User: How can a nanobody cover a site where aromatic and aliphatic side chains lie among charged ones? The target is a HypC/HybG/HupF family hydrogenase formation chaperone from Clostridium.

Target: MCLGVPLKVIKIHGKEAVGEINNITKKIRIDFVPNVQIGDFVMVHAGFALDVMEKEDANETIDILNQVMEKENEL

Starting nanobody: QVQLQESGGGLVQPGGSLRLSCAASGDVFSIDAVGWYRQSPGKQRELVATIASDGSTYHVYSVKGRFTISRENAKNAWYLQMNSLKPEDTGVYYCHAALKDDPSSWGQGTQVTVSS

Folding the sequences together gives this model.
Amino acid sequence: MCLGVPLKVIKIHGKEAVGEINNITKKIRIDFVPNVQIGDFVMVHAGFALDVMEKEDANETIDILNQVMEKENEL
Amino acid sequence: QVQLQESGGGLVQPGGSLRLSCAASGDVFSIDAVGWYRQSPGKQRELVATIASDGSTYHVYSVKGRFTISRENAKNAWYLQMNSLKPEDTGVYYCHAALKDDPSSWGQGTQVTVSS
Repeated sequence: MCLGVPLKVIKIHGKEAVGEINNITKKIRIDFVPNVQIGDFVMVHAGFALDVMEKEDANETIDILNQVMEKENEL
Repeated sequence: QVQLQESGGGLVQPGGSLRLSCAASGDVFSIDAVGWYRQSPGKQRELVATIASDGSTYHVYSVKGRFTISRENAKNAWYLQMNSLKPEDTGVYYCHAALKDDPSSWGQGTQVTVSS
């Protein structure tokens, strides 16, 4: 299974979009997910959004990512 | 402008293999990435695999280990090698090119049928 980092789509302009996770933004291409809407979560690889994630799945992935980050802070 | 032509579909028994080809013509330097999609009857078109211009690949979980996307730069062609085919893989397979400055380009599709 390929576990991607989800980005929340916050802006869309043509075939480009801006995705966000934890207040970090990245410019992404949405050519492969043309039906994406602002507010959707997408899995990104090589600068392209490749799949639109179910909101629950994206939140679970974000929670796991945040737990890993908290654990690294504990050393 | 880019034109895409798929080929290689057909009827195959479960467990069999097919190799799909996607040949590009026109402004092929404008292609940033190529993807294969499939559409089963009554379902939405879904991504199967992608290959970016840097050669990096992505395969969806349901086909990982069975399908392999590849490219041949000298022929401006992309391939989807499909092994261990299952009835669930039945559908029309489309080649899709993400272009630098133009709307995406699609091929016409090639039918893949996996049946006993």

Model: It has to bury nonpolar surface while leaving polar groups with partners or water. All structures and outcomes here come from a prediction model, so real binding may differ. Numbering runs sequentially along each chain, without an antibody scheme.

Initially, binder Ala33 and Ala98 lie against target Phe48, and several side chains surround target Phe32. Binder Asp32 forms a salt bridge with target Arg29, while the CDR3 backbone hydrogen-bonds to target Lys15 and Arg29.

User: What does Y58W+A98P+D101Y do?

Model: Predicted binding is essentially unchanged, so the start remains the running best. In CDR2, Trp58 covers target Met43 and Leu50 as tyrosine does. In CDR3, Pro98 trades target Phe48 for Phe32, and Tyr101 finds no lasting partner. Binder Lys100 gains contact with target Arg29, but binder His96 loses its packing, so gains and losses may cancel.

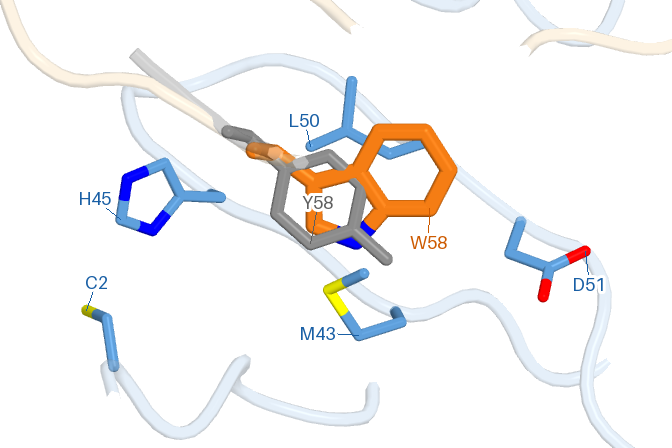
Y58W near target Met43, His45 and Leu50, with the old side chain gray, the new one orange and target residues blue. Each close-up shows one of several predicted models, with close polar atoms joined by dashes; the text counts only contacts that most of the models share.

User: And F29S+A98P?

Model: The modelled interface improves, and both mutations carry forward. CDR1 position 29 has no persistent target contact either way. Pro98 keeps target Asp31 and Phe48 and adds Phe32. Binder Asp54 and Ser56 gain hydrogen bonds to target His45, although the salt bridge to target Arg29 disappears. Neither mutation can be credited alone.

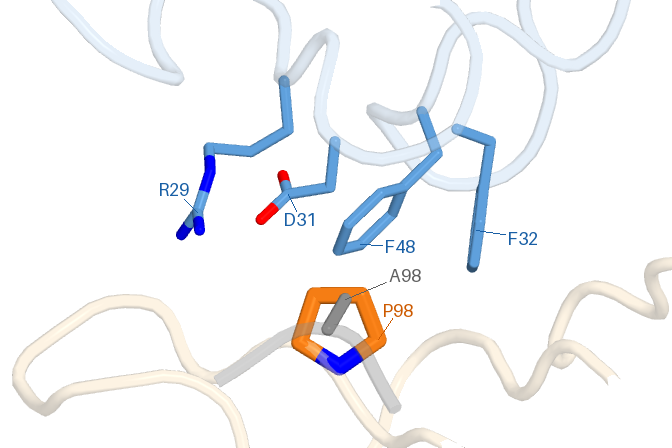
A98P beside target Arg29, Asp31, Phe32 and Phe48.

User: What follows from H96G+P98A?

Model: Predicted binding is greatly improved, making this the running best. The two CDR3 positions keep their contacts, but the nanobody shifts. Binder Asp32 regains its salt bridge, and framework Tyr37 and Arg45 hydrogen-bond to the backbone of target Leu50 and Phe32, respectively, at the cost of some packing on target Phe32 and Phe48. Removing histidine's bulk and proline's constraint may let the binder settle differently.

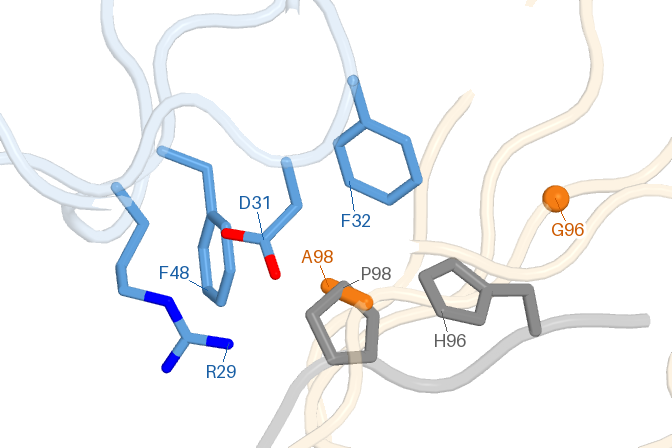
H96G+P98A with target Asp31, Phe32 and Phe48.

User: How does D32E+Y58F compare?

Model: It leaves predicted binding about level and is not kept. The longer Glu32 still pairs with target Arg29. Phe58 loses target Leu3 but retains Met43, His45 and Leu50, suggesting that the ring matters more than tyrosine's hydroxyl.

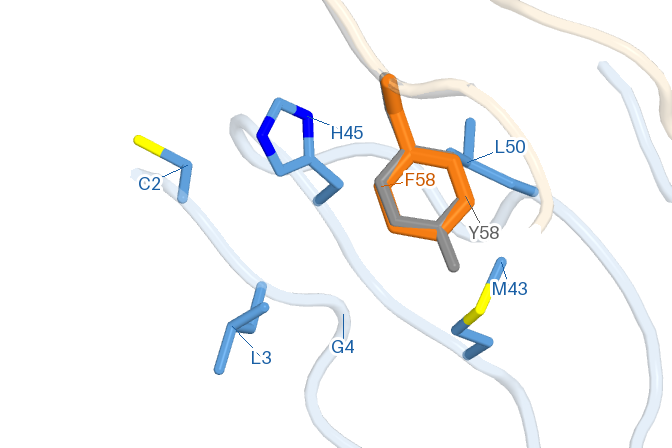
Y58F among target Leu3, Met43, His45 and Leu50.

User: What about D32Y+D102A?

Model: This candidate is predicted to weaken binding sharply and is dropped. Tyr32 rests against target Arg29 but cannot supply aspartate's negative charge. Ala102 preserves the hydrogen bond to target Lys15, which uses the CDR3 backbone. The missing salt bridge is a plausible cause, though removing a charge near that lysine may also count.

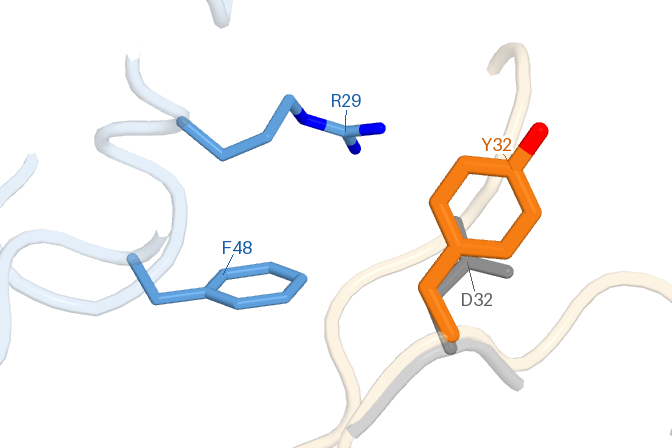
D32Y next to target Arg29 and Phe48.

User: How does T50F+K100Q+S104A fare?

Model: Predicted binding is improved, and all three join the running best. In CDR2, Thr50 reaches only target Leu50, whereas phenylalanine also meets Phe32, His45 and Phe48. Gln100 keeps the backbone bond to target Lys15, and Ala104 stays against target Asp31 without serine's hydrogen bond. Framework Leu47 gains a backbone bond to target Asp51. A ring plausibly suits this largely aromatic patch, though its contribution is not isolated.

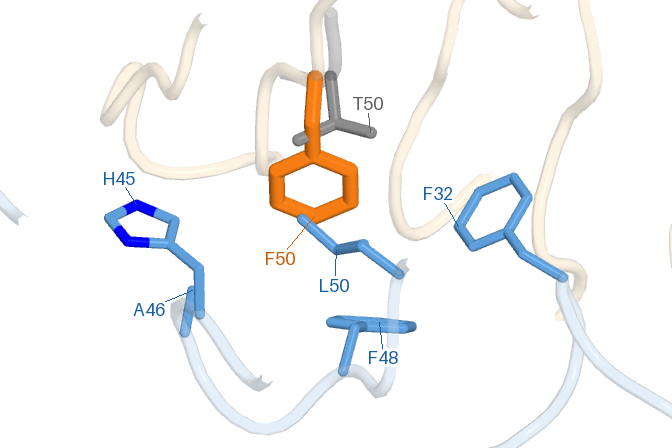
T50F amid target Phe32, His45, Phe48 and Leu50.

User: What happens with F50V+S56T+A98V?

Model: The modelled interface deteriorates severely, and the running best stands. No reliable binding arrangement emerges, so there are no new contacts to interpret. Valine at binder position 50 may be too short to replace the ring, while at 98 it may crowd target Asp31, Phe32 and Phe48.

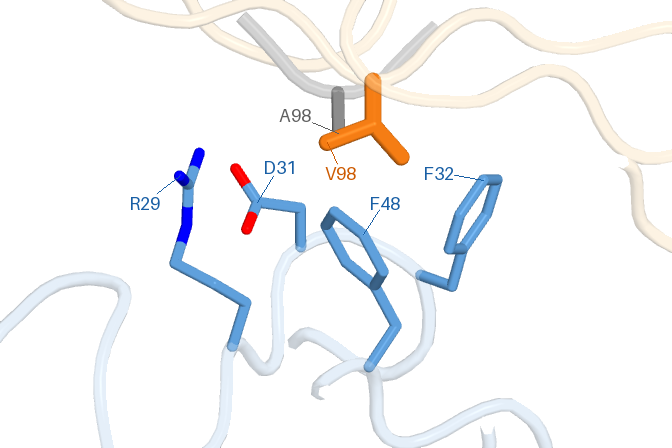
A98V with target Asp31, Phe32 and Phe48.

User: And S56Y+A104R?

Model: Predicted binding is much reduced, so neither is retained. Where CDR2 Ser56 only grazes target His45 and Ala46, tyrosine lies against both and hydrogen-bonds to the histidine. Arg104 adds a bond to the backbone of target Asp31. However, binder Leu47 loses target Asp51, and binder Phe50 loses target His45. The larger side chains may win local contacts by displacing the rest of the interface.

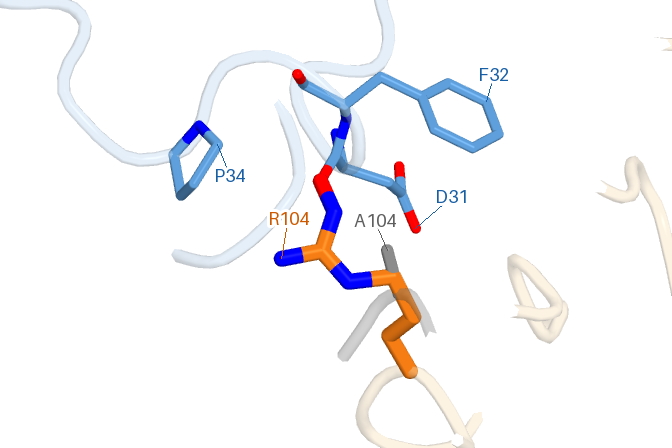
A104R near target Asp31, Phe32 and Pro34.

User: What is expected of D32S+G35R+S56R?

Model: It is predicted to weaken binding greatly and is set aside. The nanobody cannot be placed with confidence, so explanations are tentative. Ser32 removes the charge that pairs with target Arg29, and the arginines put long, positive side chains where small residues skim target Phe32, His45 and Ala46.

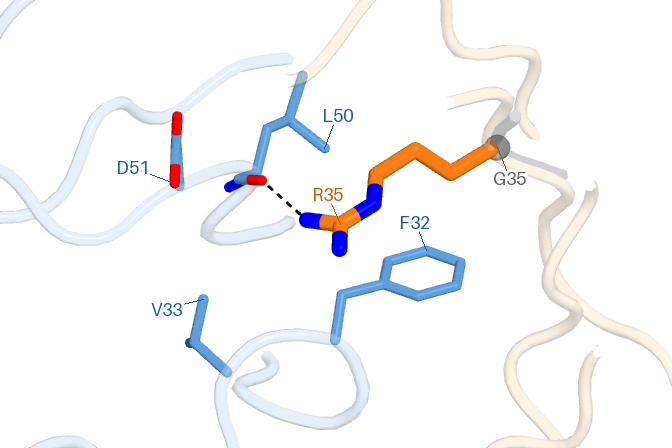
G35R with target Phe32, Val33, Leu50 and Asp51.

User: How about F50L+D102Q?

Model: The modelled interface deteriorates, and the pair is not kept. Leucine at binder position 50 holds target Phe32 and Leu50 but misses His45 and Phe48. Gln102 maintains the backbone bond to target Lys15. This suggests that a nonpolar side chain at 50 also needs the ring's breadth, although the lost charge at 102 could contribute.

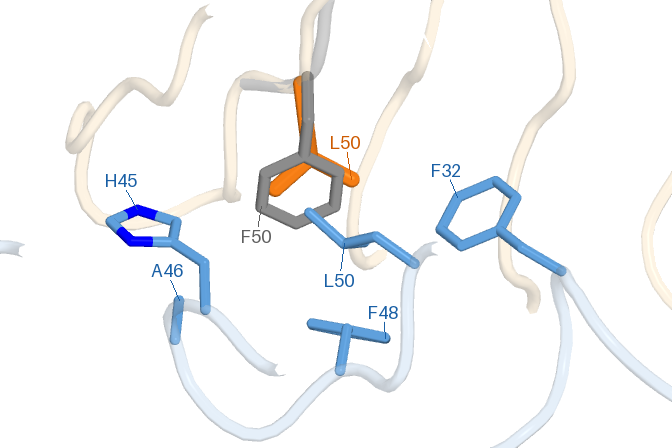
F50L beside target Phe32, His45, Phe48 and Leu50.

User: What does S56T+Y58Q give?

Model: Predicted binding is reduced, leaving the running best in place. Binder Tyr58 spans target Cys2, Leu3, Gly4, Met43, His45 and Leu50, of which glutamine retains only His45. Thr56 remains marginal to the interface. The loss of broad aromatic coverage is the likelier explanation.

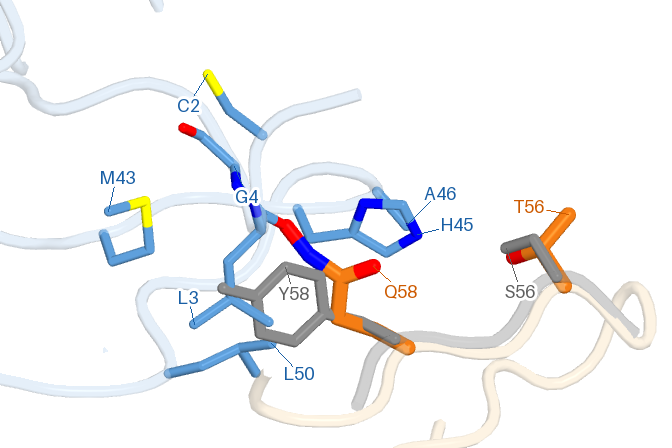
S56T+Y58Q near target Leu3, Met43, His45, Ala46 and Leu50.

User: And V34A+A104G?

Model: Predicted binding is strongly reduced, and both are discarded. Gly104 lacks the methyl group that rests on target Asp31, and binder Leu47 disengages from target Asp51. Binder position 34 only brushes target Phe32 before and after. These contacts may not explain so large an effect; a less filled nanobody core or a looser CDR3 could contribute.

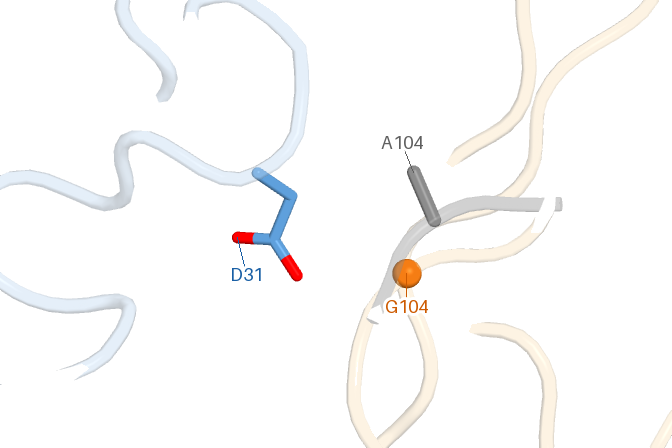
A104G next to target Asp31.

User: Where does F50T+Y58R lead?

Model: The modelled interface deteriorates markedly, so the running best stays. Thr50 touches only target Leu50, Arg58 touches only target His45, and binder Leu47 again loses target Asp51. Replacing both CDR2 rings with polar side chains probably leaves much of the nonpolar patch uncovered.

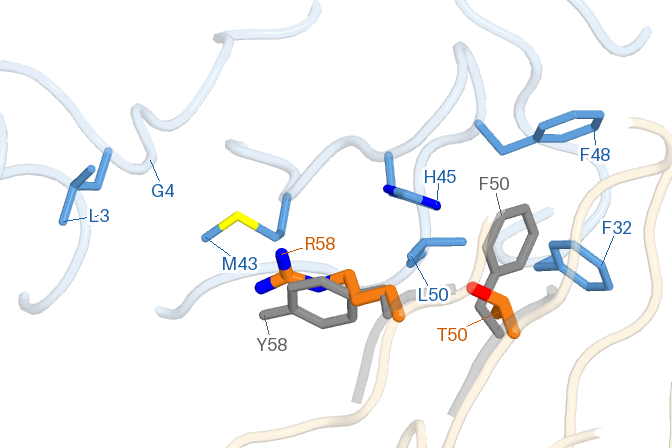
F50T+Y58R with target Phe32, Met43, His45, Phe48 and Leu50.

User: What about F50Y+Q100E?

Model: This pair is predicted to weaken binding substantially and is not adopted. Tyr50 meets the same target residues as phenylalanine, and Glu100 keeps the backbone bond to target Lys15, so the contacts offer no explanation. Burying an unpartnered hydroxyl could be costly, as could the added negative charge.

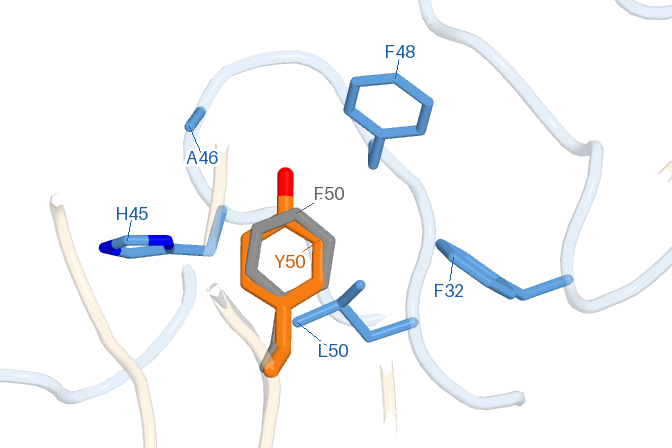
F50Y among target Phe32, His45, Phe48 and Leu50.

User: How does Y58K+Q100L+D101N compare?

Model: Predicted binding is reduced, and none carries forward. Lys58 lies along target Met43, His45 and Leu50 and hydrogen-bonds to the backbone of target Leu3, but loses tyrosine's packing across target Cys2 to Gly4. Leu100 preserves the backbone bond to target Lys15, and Asn101 stays peripheral. A flexible chain seems an incomplete substitute for a flat ring.

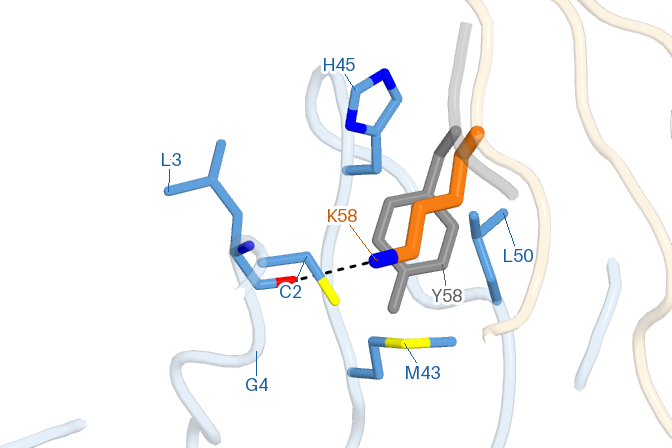
Y58K beside target Cys2, Leu3, Gly4, Met43, His45 and Leu50.

User: And Y58E+G96H+Q100R?

Model: The modelled interface deteriorates greatly, and the candidate is dropped. Glu58 retains only target His45 and Leu50, while Arg100 keeps the backbone bond to target Lys15. His96 presses on target Phe32, but framework Tyr37 and Leu47 lose their hydrogen bonds to target Leu50 and Asp51. Bulk at 96 may unseat the framework, compounding the loss of the ring.

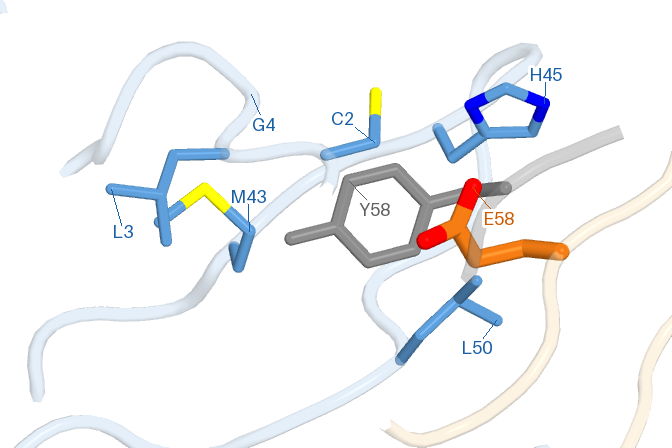
Y58E near target Leu3, Met43, His45 and Leu50.

User: Which design comes out best overall?

Model: The one carrying F29S+T50F+H96G+K100Q+S104A, with position 98 back at alanine. Its predicted binding is greatly improved over the start, and its interface is modelled with moderate confidence.

Final nanobody: QVQLQESGGGLVQPGGSLRLSCAASGDVSSIDAVGWYRQSPGKQRELVAFIASDGSTYHVYSVKGRFTISRENAKNAWYLQMNSLKPEDTGVYYCGAALQDDPASWGQGTQVTVSS

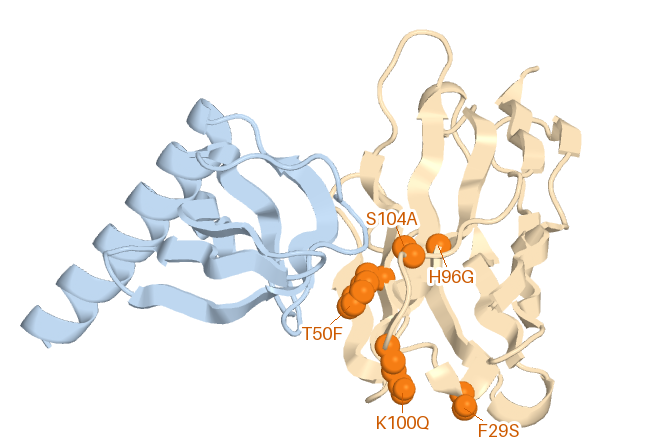
The final complex, with the target pale blue, the binder pale orange and side chains that differ from the start as orange spheres.

User: What does this target want from a binder?

Model: The predictions favor two aromatic side chains in CDR2: phenylalanine at 50 against target Phe32, His45, Phe48 and Leu50, and a ring such as tyrosine at 58 over target Met43 and its neighbors. They also favor an acidic residue at binder position 32 for target Arg29, and small CDR3 residues, namely Gly96, Ala98 and Ala104. The CDR3 backbone holds target Lys15, while framework Tyr37 and Leu47 hydrogen-bond along target Leu50 and Asp51.

Because the mutations come in groups, these individual preferences are inferences. The predictions argue against smaller or more polar replacements for binder Phe50, nonaromatic polar residues at 58, removing the acid at 32, and bulky additions that gain a local contact while the framework loses its hold.